The starting design is a 125-residue nanobody that rests all three of its CDR loops against the Sll0864 protein of Synechocystis.

Target sequence: MVQLSLSQVHQDQIYRHGERCYPEECCGLLLGKILIGENGHRHWQVVEVQPTENCWGDVEEFQQNNHQGNKLHYFAIDPKVLLSAQKDCRQKGLSIIGIFHSHPHGQPIPSEFDRAIAWPEYIYLIASGENGRFNTSRSWYLNEAGNFMEVDSTLLL

Starting nanobody: EVQLVESGGGVVQPGGSLRLSCAASGFDFSLYAMYWYRQAAGIERELIAYINLFGETRYVDSVKGRFTISRDNSENTMYLQMNSLRAEDTGLYYCARGKGGLGGPGRNKDFIAHWGQGTLVTVSS

Co-folded model of the target and the binder:
């Protein structure tokens, strides 16, 4: 069983970042701990939300692949930000446990693109909403067969 | 200009070992996921192993336990240690660089930005 917990403050940070980036996809990092309970169940606990800039810049490289050419709308996180976050996590006793992004006009369900670029063992939280306001999120992980499975999420104080 | 140059291929008997190298230049190697693909005659290139910017590794089932991917960012070089080689491992081995950002895992070659020229591995009795 895979479970994720985060606080109301963390959820509000994610939704407000999504609203600031609207109508573009937002993205960012979930930093925290992986806990193993007495029954052996694993629990991903978010400790910090790190909003990031969506560094959508090298999209031209997709134009020669089987994804359509003109305007591709998705997210990218600067690898320098990823490395810096990993170093900061080590100092705090945390790790990067997940990625969040938004679907400003869609459901909080992974796209084929999201599945194709996902890293195994990270939690993917997708926020969605209506008319530029975000109020729903669902979390996912990639199983060994390459398919997203939904994660049970618990909102903590 | 991005360049990826594979080396270390050759002829080896079943059960033998080879170590492949991929020398990278023209980009900041430390920021990218790197991939090994192979191509047997008459078959499309297939992913066999990859290593992300954090050093985390993944393997397809057919090479798990026999192959080890690694990287040395100070030398801008990726390696593939191949042990317990089998006839079905014969093929042309390609070094590949993913796209920026998180990179793409797995078997989707649509997310490969650059390829090397390949190094031939022949496993024959």
């Amino acid at each position: 069983m895979v479970q994720l917990s985060l606080s109301q403050v963390h959820q509000d940070q994610i939704y407000r970042h999504g609203e600031r980036c609207y109508p573009e996809e937002c993205c960012g990092l979930l930093l925290g701990k992986i806990l193993i309970g007495e029954n052996g169940h694993r629990h991903w606990q978010v400790v910090e939300v790190q909003p990031t800039e969506n560094c959508w810049g090298d999209v031209e490289e997709f134009q020669q692949n089987n994804h359509q050419g003109n305007k591709l709308h998705y997210f990218a996180i600067d690898p320098k930000v990823l490395l810096s976050a990993q170093k900061d996590c080590r100092q705090k006793g945390l790790s990067i446990i997940g990625i969040f992004h938004s679907h400003p006009h869609g459901q909080p369900i992974p796209s084929e693109f999201d599945r194709a670029i996902a890293w195994p063992e990270y939690i993917y939280l997708i926020a969605s909403g209506e008319n530029g306001r975000f109020n729903t999120s669902r979390s996912w992980y990639l199983n060994e067969a390459g398919n997203f499975m939904e994660v049970d999420s618990t909102l903590l104080l | 200009e991005v360049q990826l140059v594979e080396s270390g291929g050759g002829v080896v008997q079943p059960g033998g070992s080879l170590r492949l190298s991929c020398a990278a230049s023209g980009f900041d190697f430390s920021l990218y996921a790197m991939y090994w693909y192979r191509q047997a005659a008459g078959i499309e290139r297939e992913l066999i192993a990859y290593i992300n910017l954090f050093g985390e590794t993944r393997y397809v089932d057919s090479v798990k336990g026999r192959f080890t991917i690694s990287r040395d960012n100070s030398e801008n070089t990726m390696y593939l240690q191949m042990n317990s080689l089998r006839a079905e491992d014969t093929g042309l081995y390609y070094c590949a660089r993913g796209k920026g950002g998180l990179g793409g895992p797995g078997r989707n070659k649509d997310f490969i930005a650059h390829w090397g020229q390949g190094t031939l591995v022949t496993v024959s009795s």

Every structure and outcome here reflects a model's prediction of the interface, not a laboratory measurement. Residues are numbered sequentially along each chain, without an antibody scheme.

In CDR1, L31 lies against target P79 and K80. In CDR2, L53 and F54 cover the target helix bearing L82 and L83, while Y50, N52, E56 and R58 line the target loop from W119 to Y122. CDR3 reaches target E61, L82, I99, A116 and I117. Each mutant is built on the current lead, initially this design, and every replacement is in the binder.

Q: What does R58V+D110H do, when R58 rests on target P120 and D110 only grazes target H67?

A: Predicted binding is essentially unchanged, and the pair is not kept. V58 lies against target W119 and P120, while H110 brushes target N65. A small nonpolar side chain seems able to supply the packing that arginine provides.

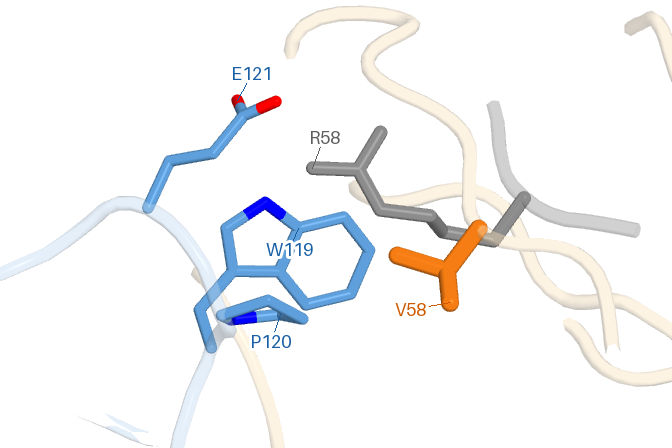
R58V beside target W119, P120 and E121, with the old side chain gray, the new one orange and target residues blue. Here and below, any dashes link polar atoms that lie close in one sampled model; the text follows the consensus of the predictions, so the two can differ.

Q: Binder F54 sits among target L82, L83, Q86 and I96, and G101 skims target P79 and L82. How does F54Q+G101Q fare?

A: The mutant is predicted to bind far more weakly, and no reliable pose emerges. Glutamine may be too polar for the largely greasy patch at binder position 54, or too large for the glycine's place.

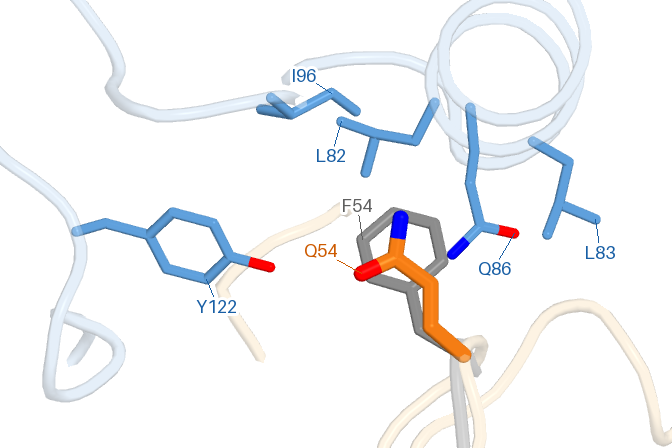
F54Q laid onto the earlier design's pose, near target L82, L83, Q86 and I96.

Q: What about L53R+F111N, where L53 touches target P79, L82 and L83, and F111 touches target A116?

A: This is computed to be highly unfavorable, leaving the binder's placement uncertain. Both replacements put polar groups against nonpolar surface, so either could be responsible.

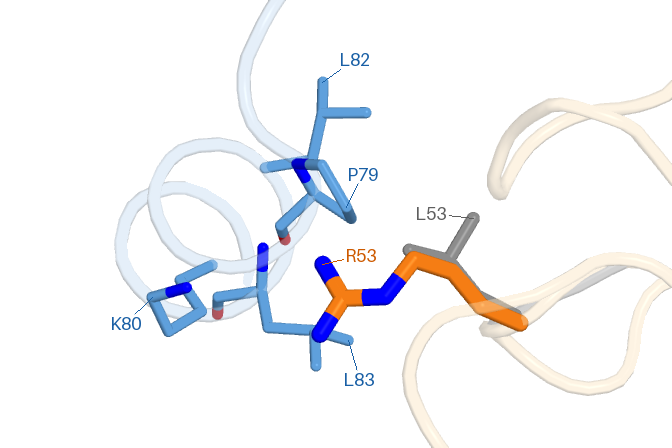
L53R overlaid on the earlier pose, with target P79, K80, L82 and L83.

Q: Binder K99 lies along target E61. What follows from K99R?

A: Predicted binding stays about level, so the starting design remains the current lead. R99 meets target W56, F62 and A76, and binder P105 gains target F113, but binder F111 loses target A116. These changes may roughly cancel.

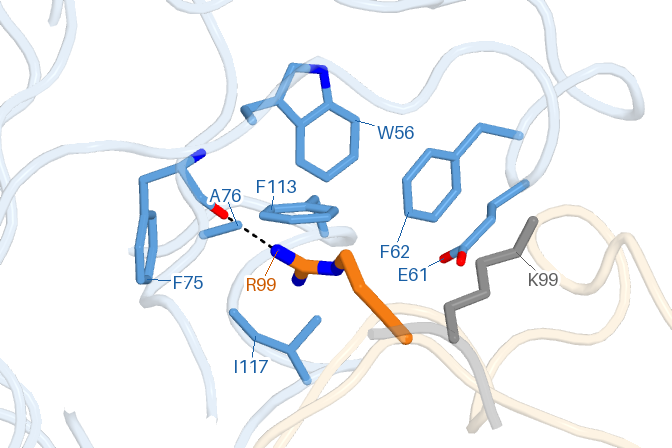
K99R among target W56, E61, F62 and A76.

Q: How does F54Y+E56Y turn out, given that F54 covers the target's L82 and L83 patch and E56 hydrogen-bonds to target Y122?

A: Predicted binding is sharply reduced. There is no dependable pose to inspect, but the added hydroxyl at binder position 54 may suit the patch poorly, and removing the glutamate may cost its hydrogen bond.

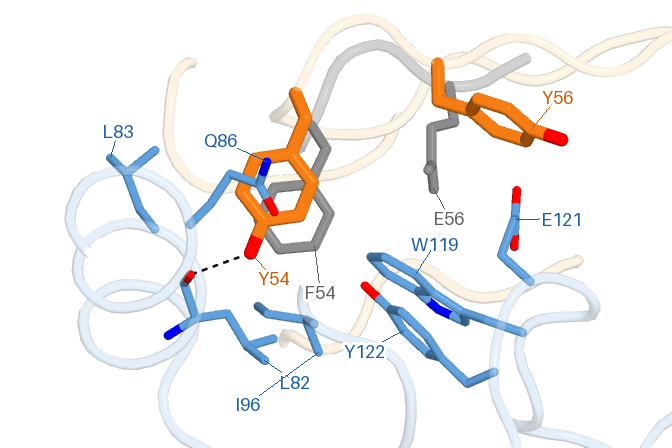
F54Y+E56Y with target L82, L83, Q86, W119 and Y122.

Q: F54R+L102I changes that same phenylalanine and a leucine that contacts target L82 and I99. What is the result?

A: The pair is predicted to weaken binding greatly, with no well-defined complex. Burying a charge among leucines is a plausible cause, although isoleucine's different branching could also matter.

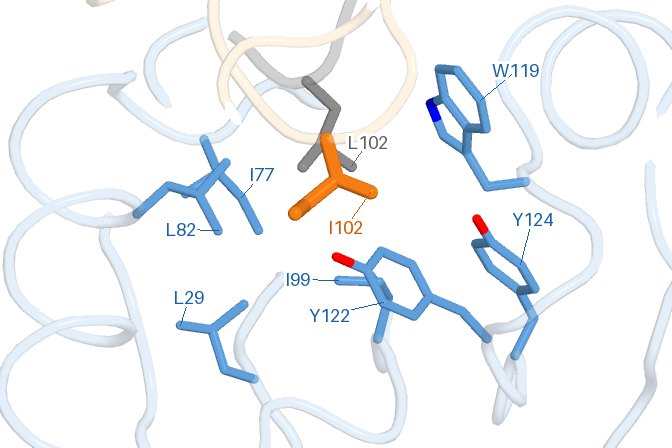
L102I near target I77, L82, I99 and Y122.

Q: With R58 on target P120 and K99 on target E61, what does the exchange R58K+K99R do?

A: Predicted binding is improved, and this mutant becomes the current lead. K58 lies over target W119 and P120 and forms salt bridges with target E121 and E144, while R99 touches target W56. Since K99R alone makes little difference, the lysine's pairing with these acidic residues is the likelier source of the gain.

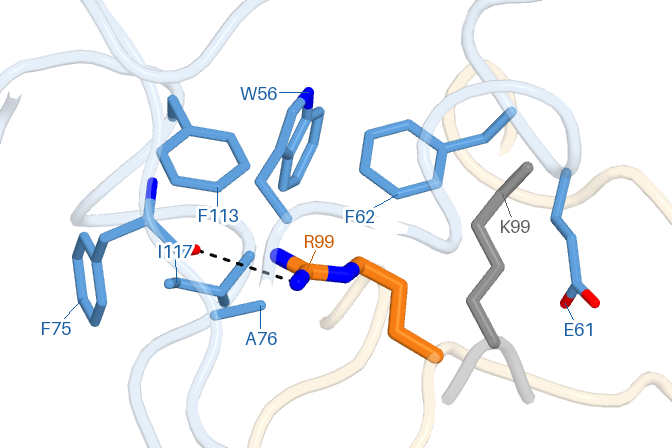
K99R beside target W56, E61 and F62.

Q: Binder G103 makes only glancing contact with target I117. What happens with G103W?

A: The replacement is computed to be about neutral and is not carried forward. W103 nestles among target L82, I96, I99, W119 and Y122. Binder L53 gains target L82, while binder L102 loses target Y122, so the tryptophan may partly take over its neighbor's job.

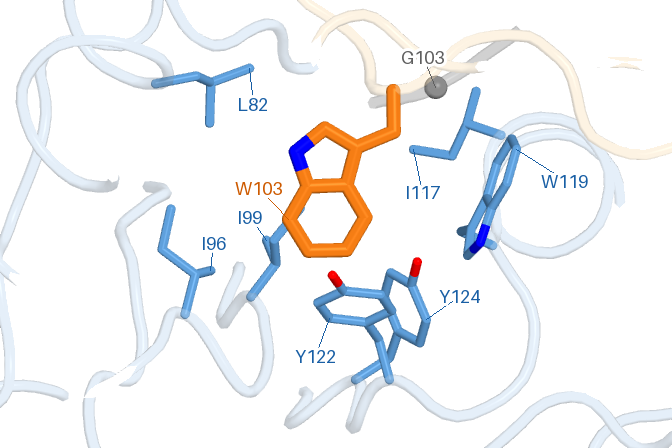
G103W with target L82, I96, I99, W119 and Y122.

Q: What comes of L31M+F54T, where L31 leans on target P79 and K80, and F54 on target L82, L83, Q86 and I96?

A: This mutant is predicted to bind much more weakly and cannot be placed with confidence. Threonine is probably too short and polar to cover the patch, though the methionine's share is unknown.

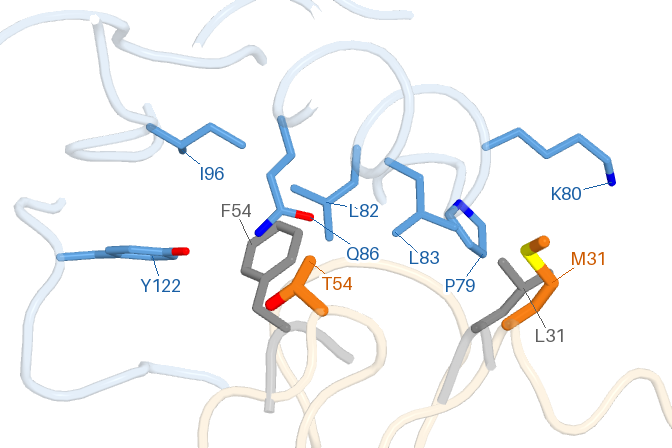
L31M+F54T along target P79, K80, L82, L83 and Q86.

Q: In the current lead, L53 meets target P79 and L83, next to the patch under F54. How does L53I+F54H compare?

A: It is computed to be strongly unfavorable, and the model settles on no clear arrangement. Histidine keeps a ring but adds polarity, and isoleucine changes the neighboring shape. Either might spoil the fit to the target helix.

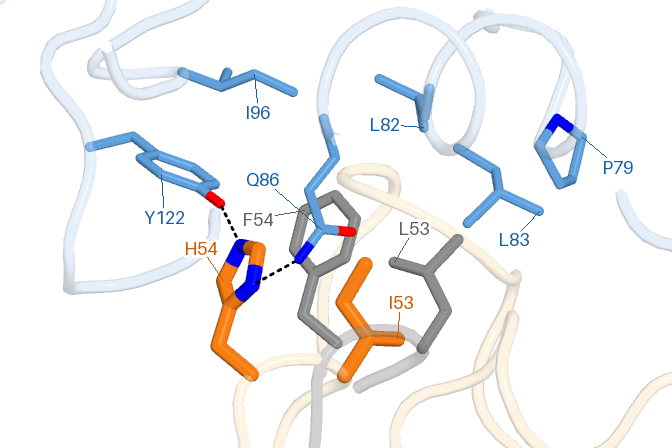
L53I+F54H facing target P79, L82, L83, Q86 and I96.

Q: What does L53K do alone, at that contact with target P79 and L83?

A: Predicted binding falls steeply, with no trustworthy pose. This time the effect belongs to one position, and it suggests that the nonpolar face of the helix tolerates a charged partner poorly.

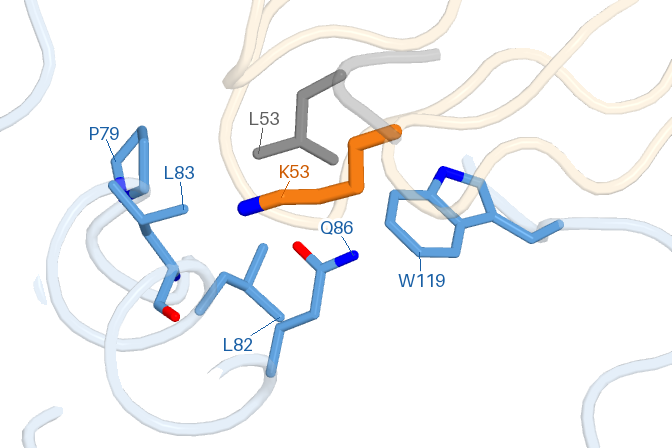
L53K near target P79, L82 and L83.

Q: Binder E56 lies against target W119 and hydrogen-bonds to target Y122, while L102 touches target I99 and Y122. What about E56V+L102R?

A: The pair is predicted to weaken binding severely. V56 hardly reaches target E121, and binder K58 loses target W119, P120 and E121. R102 finds target F75, I117 and W119 and a salt bridge with target D114, and other CDR3 contacts appear. These apparently cannot offset the CDR2 losses or the removal of the leucine.

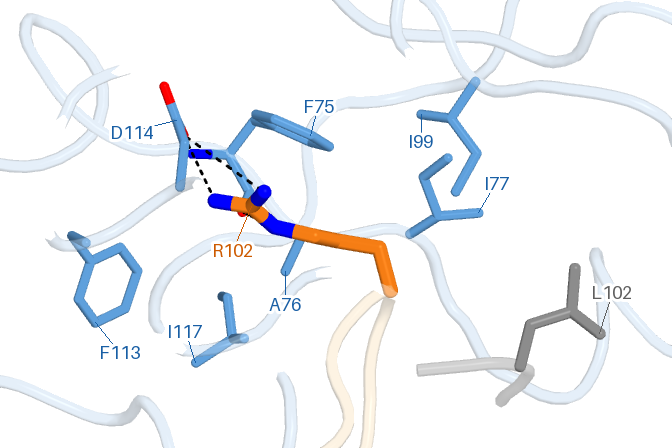
L102R with the old binder laid onto the new pose, near target F75, D114 and I117.

Q: E56Y+K58M replaces the same glutamate and the lysine that pairs with target E121 and E144. How does it fare?

A: Predicted binding is reduced. The binder shifts, leaving Y56 just brushing target E121 and M58 without a lasting contact, although binder N108 gains a hydrogen bond to target E112. The two charged residues likely help hold CDR2 in register.

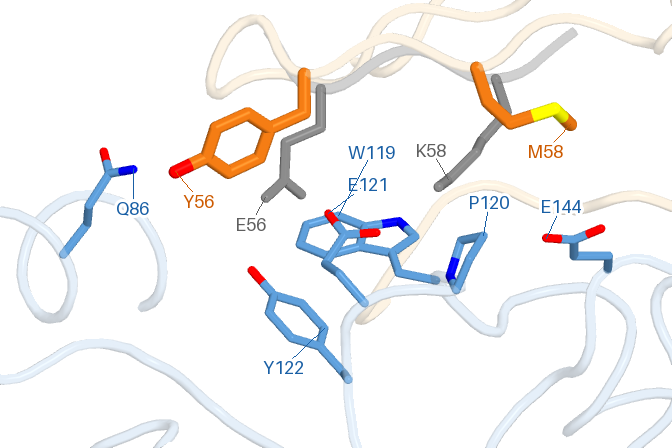
E56Y+K58M with target W119, P120, E121, Y122 and E144.

Q: Binder N52 sits against target W119. What is the effect of N52F?

A: It is computed to be very unfavorable, and no convincing complex forms. An aromatic ring can pair well with tryptophan, but here there may be room only for a small side chain.

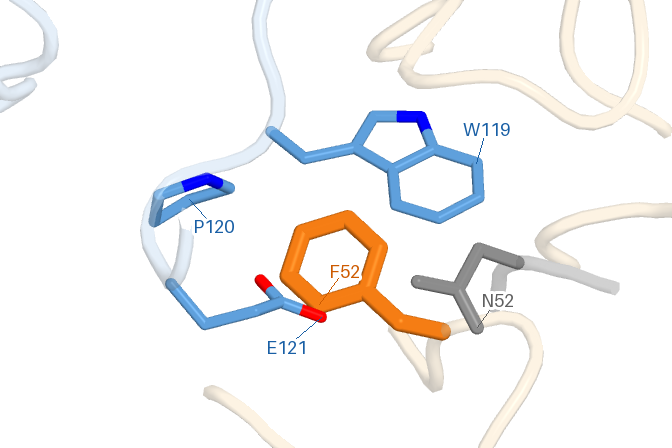
N52F beside target W119, P120 and E121.

Q: What does L31K+Y50L do, with L31 on target P79 and K80, and Y50 on target W119?

A: The mutant is predicted to bind more weakly. K31 keeps target P79 but brings its positive charge close to target K80, and L50 still touches target W119. Repulsion, the loss of the tyrosine ring or both may outweigh new CDR3 contacts with target H67, E112 and A118.

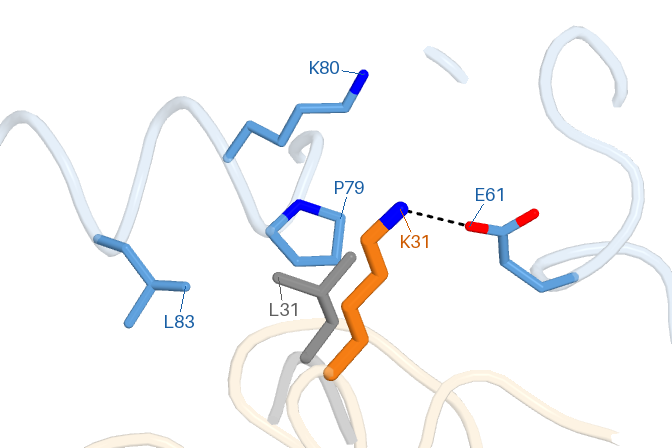
L31K near target P79 and K80.

Q: Binder G100 lightly brushes target P79. What happens with G100F?

A: This replacement is predicted to strengthen binding and joins the current lead. F100 settles against target E61, F62 and P79, while binder L53 gains target L82 and binder P105 gains target L142. The ring probably fills space that glycine leaves empty.

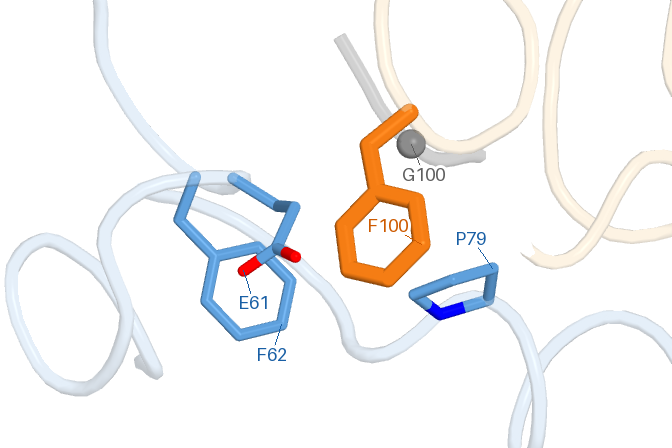
G100F with target E61, F62 and P79.

Q: F54 still contacts target L82, L83, Q86 and I96, whereas K109 has no regular partner on the target. What comes of F54L+K109L?

A: The pair is computed to be favorable, and both are carried forward. L54 keeps target L82, L83 and Q86 and adds a backbone hydrogen bond to Q86. Binder F100 trades target E61 and P79 for W56 and I117, and binder R97 forms a salt bridge with target E61. A smaller, still nonpolar residue at position 54 may let the loops settle. L109 stays off the target, so contacts do not explain any part it plays.

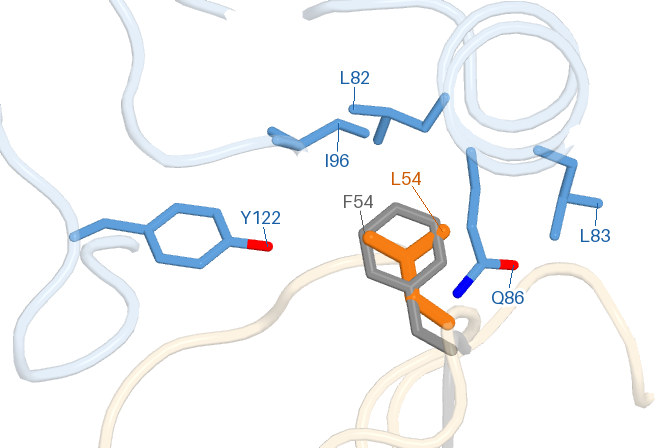
F54L among target L82, L83, Q86 and I96.

Q: What does E56G do, when E56 rests against target W119 and Y122 and hydrogen-bonds to the latter?

A: Predicted binding is greatly reduced. The pose moves, G56 merely grazes target E121, and binder K58 loses target W119. Binder F100 slips from target W56 and I117 to P79, and binder G104 gains a backbone hydrogen bond with target I117. The glutamate appears to anchor the pose, though glycine's flexibility may also contribute.

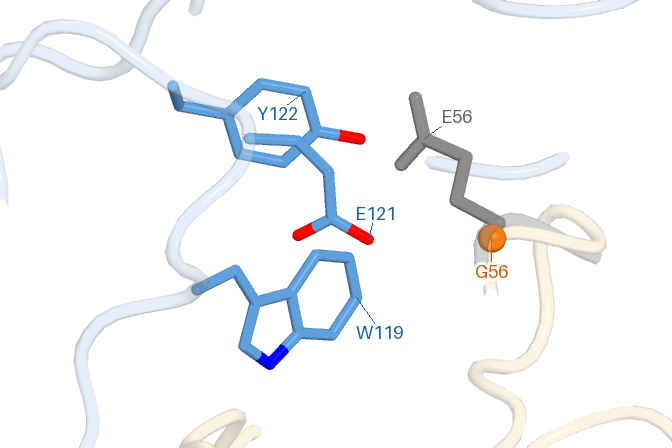
E56G beside target W119, E121 and Y122.

The best design overall carries F54L+R58K+K99R+G100F+K109L. It is predicted to bind far more tightly than the start, with a confidently modelled interface.

Final nanobody: EVQLVESGGGVVQPGGSLRLSCAASGFDFSLYAMYWYRQAAGIERELIAYINLLGETKYVDSVKGRFTISRDNSENTMYLQMNSLRAEDTGLYYCARGRFGLGGPGRNLDFIAHWGQGTLVTVSS

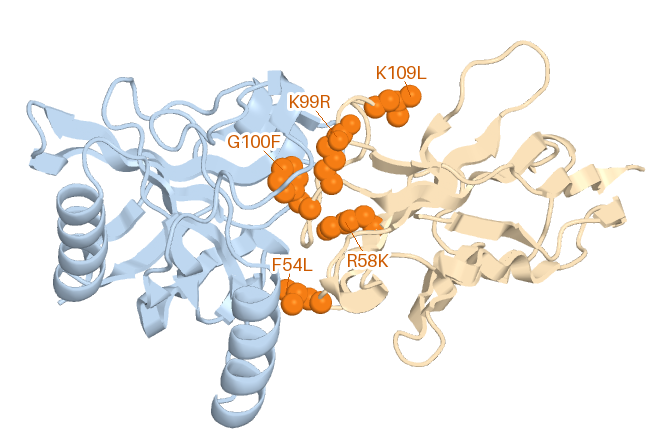
The whole final complex, with the target pale blue, the binder pale orange and side chains that differ from the start as orange spheres.

Against the target helix bearing P79, L82 and L83, the predictions favor nonpolar side chains, with leucine at binder positions 31, 53 and 54. Along the target's W119 loop, they favor binder Y50, a compact N52, E56 to hydrogen-bond with target Y122, and K58 to pair with target E121. In CDR3, they favor an aromatic F100 against target W56, V59, F62 and I117, in a pose where binder R97 and R99 pair with target E61, L102 covers target L82, I99 and Y122, and F111 covers target F62, F113, A116 and I117.

The clearest things to avoid, each tested alone, are lysine at binder position 53, a bulky ring at 52 and glycine at 56. Paired replacements also argue, less directly, against polar or charged groups at binder position 54 and a positive charge beside target K80. Extra contacts do not by themselves improve predicted binding, and the favored mutants all preserve CDR2's hold on both the helix and the W119 loop of the target.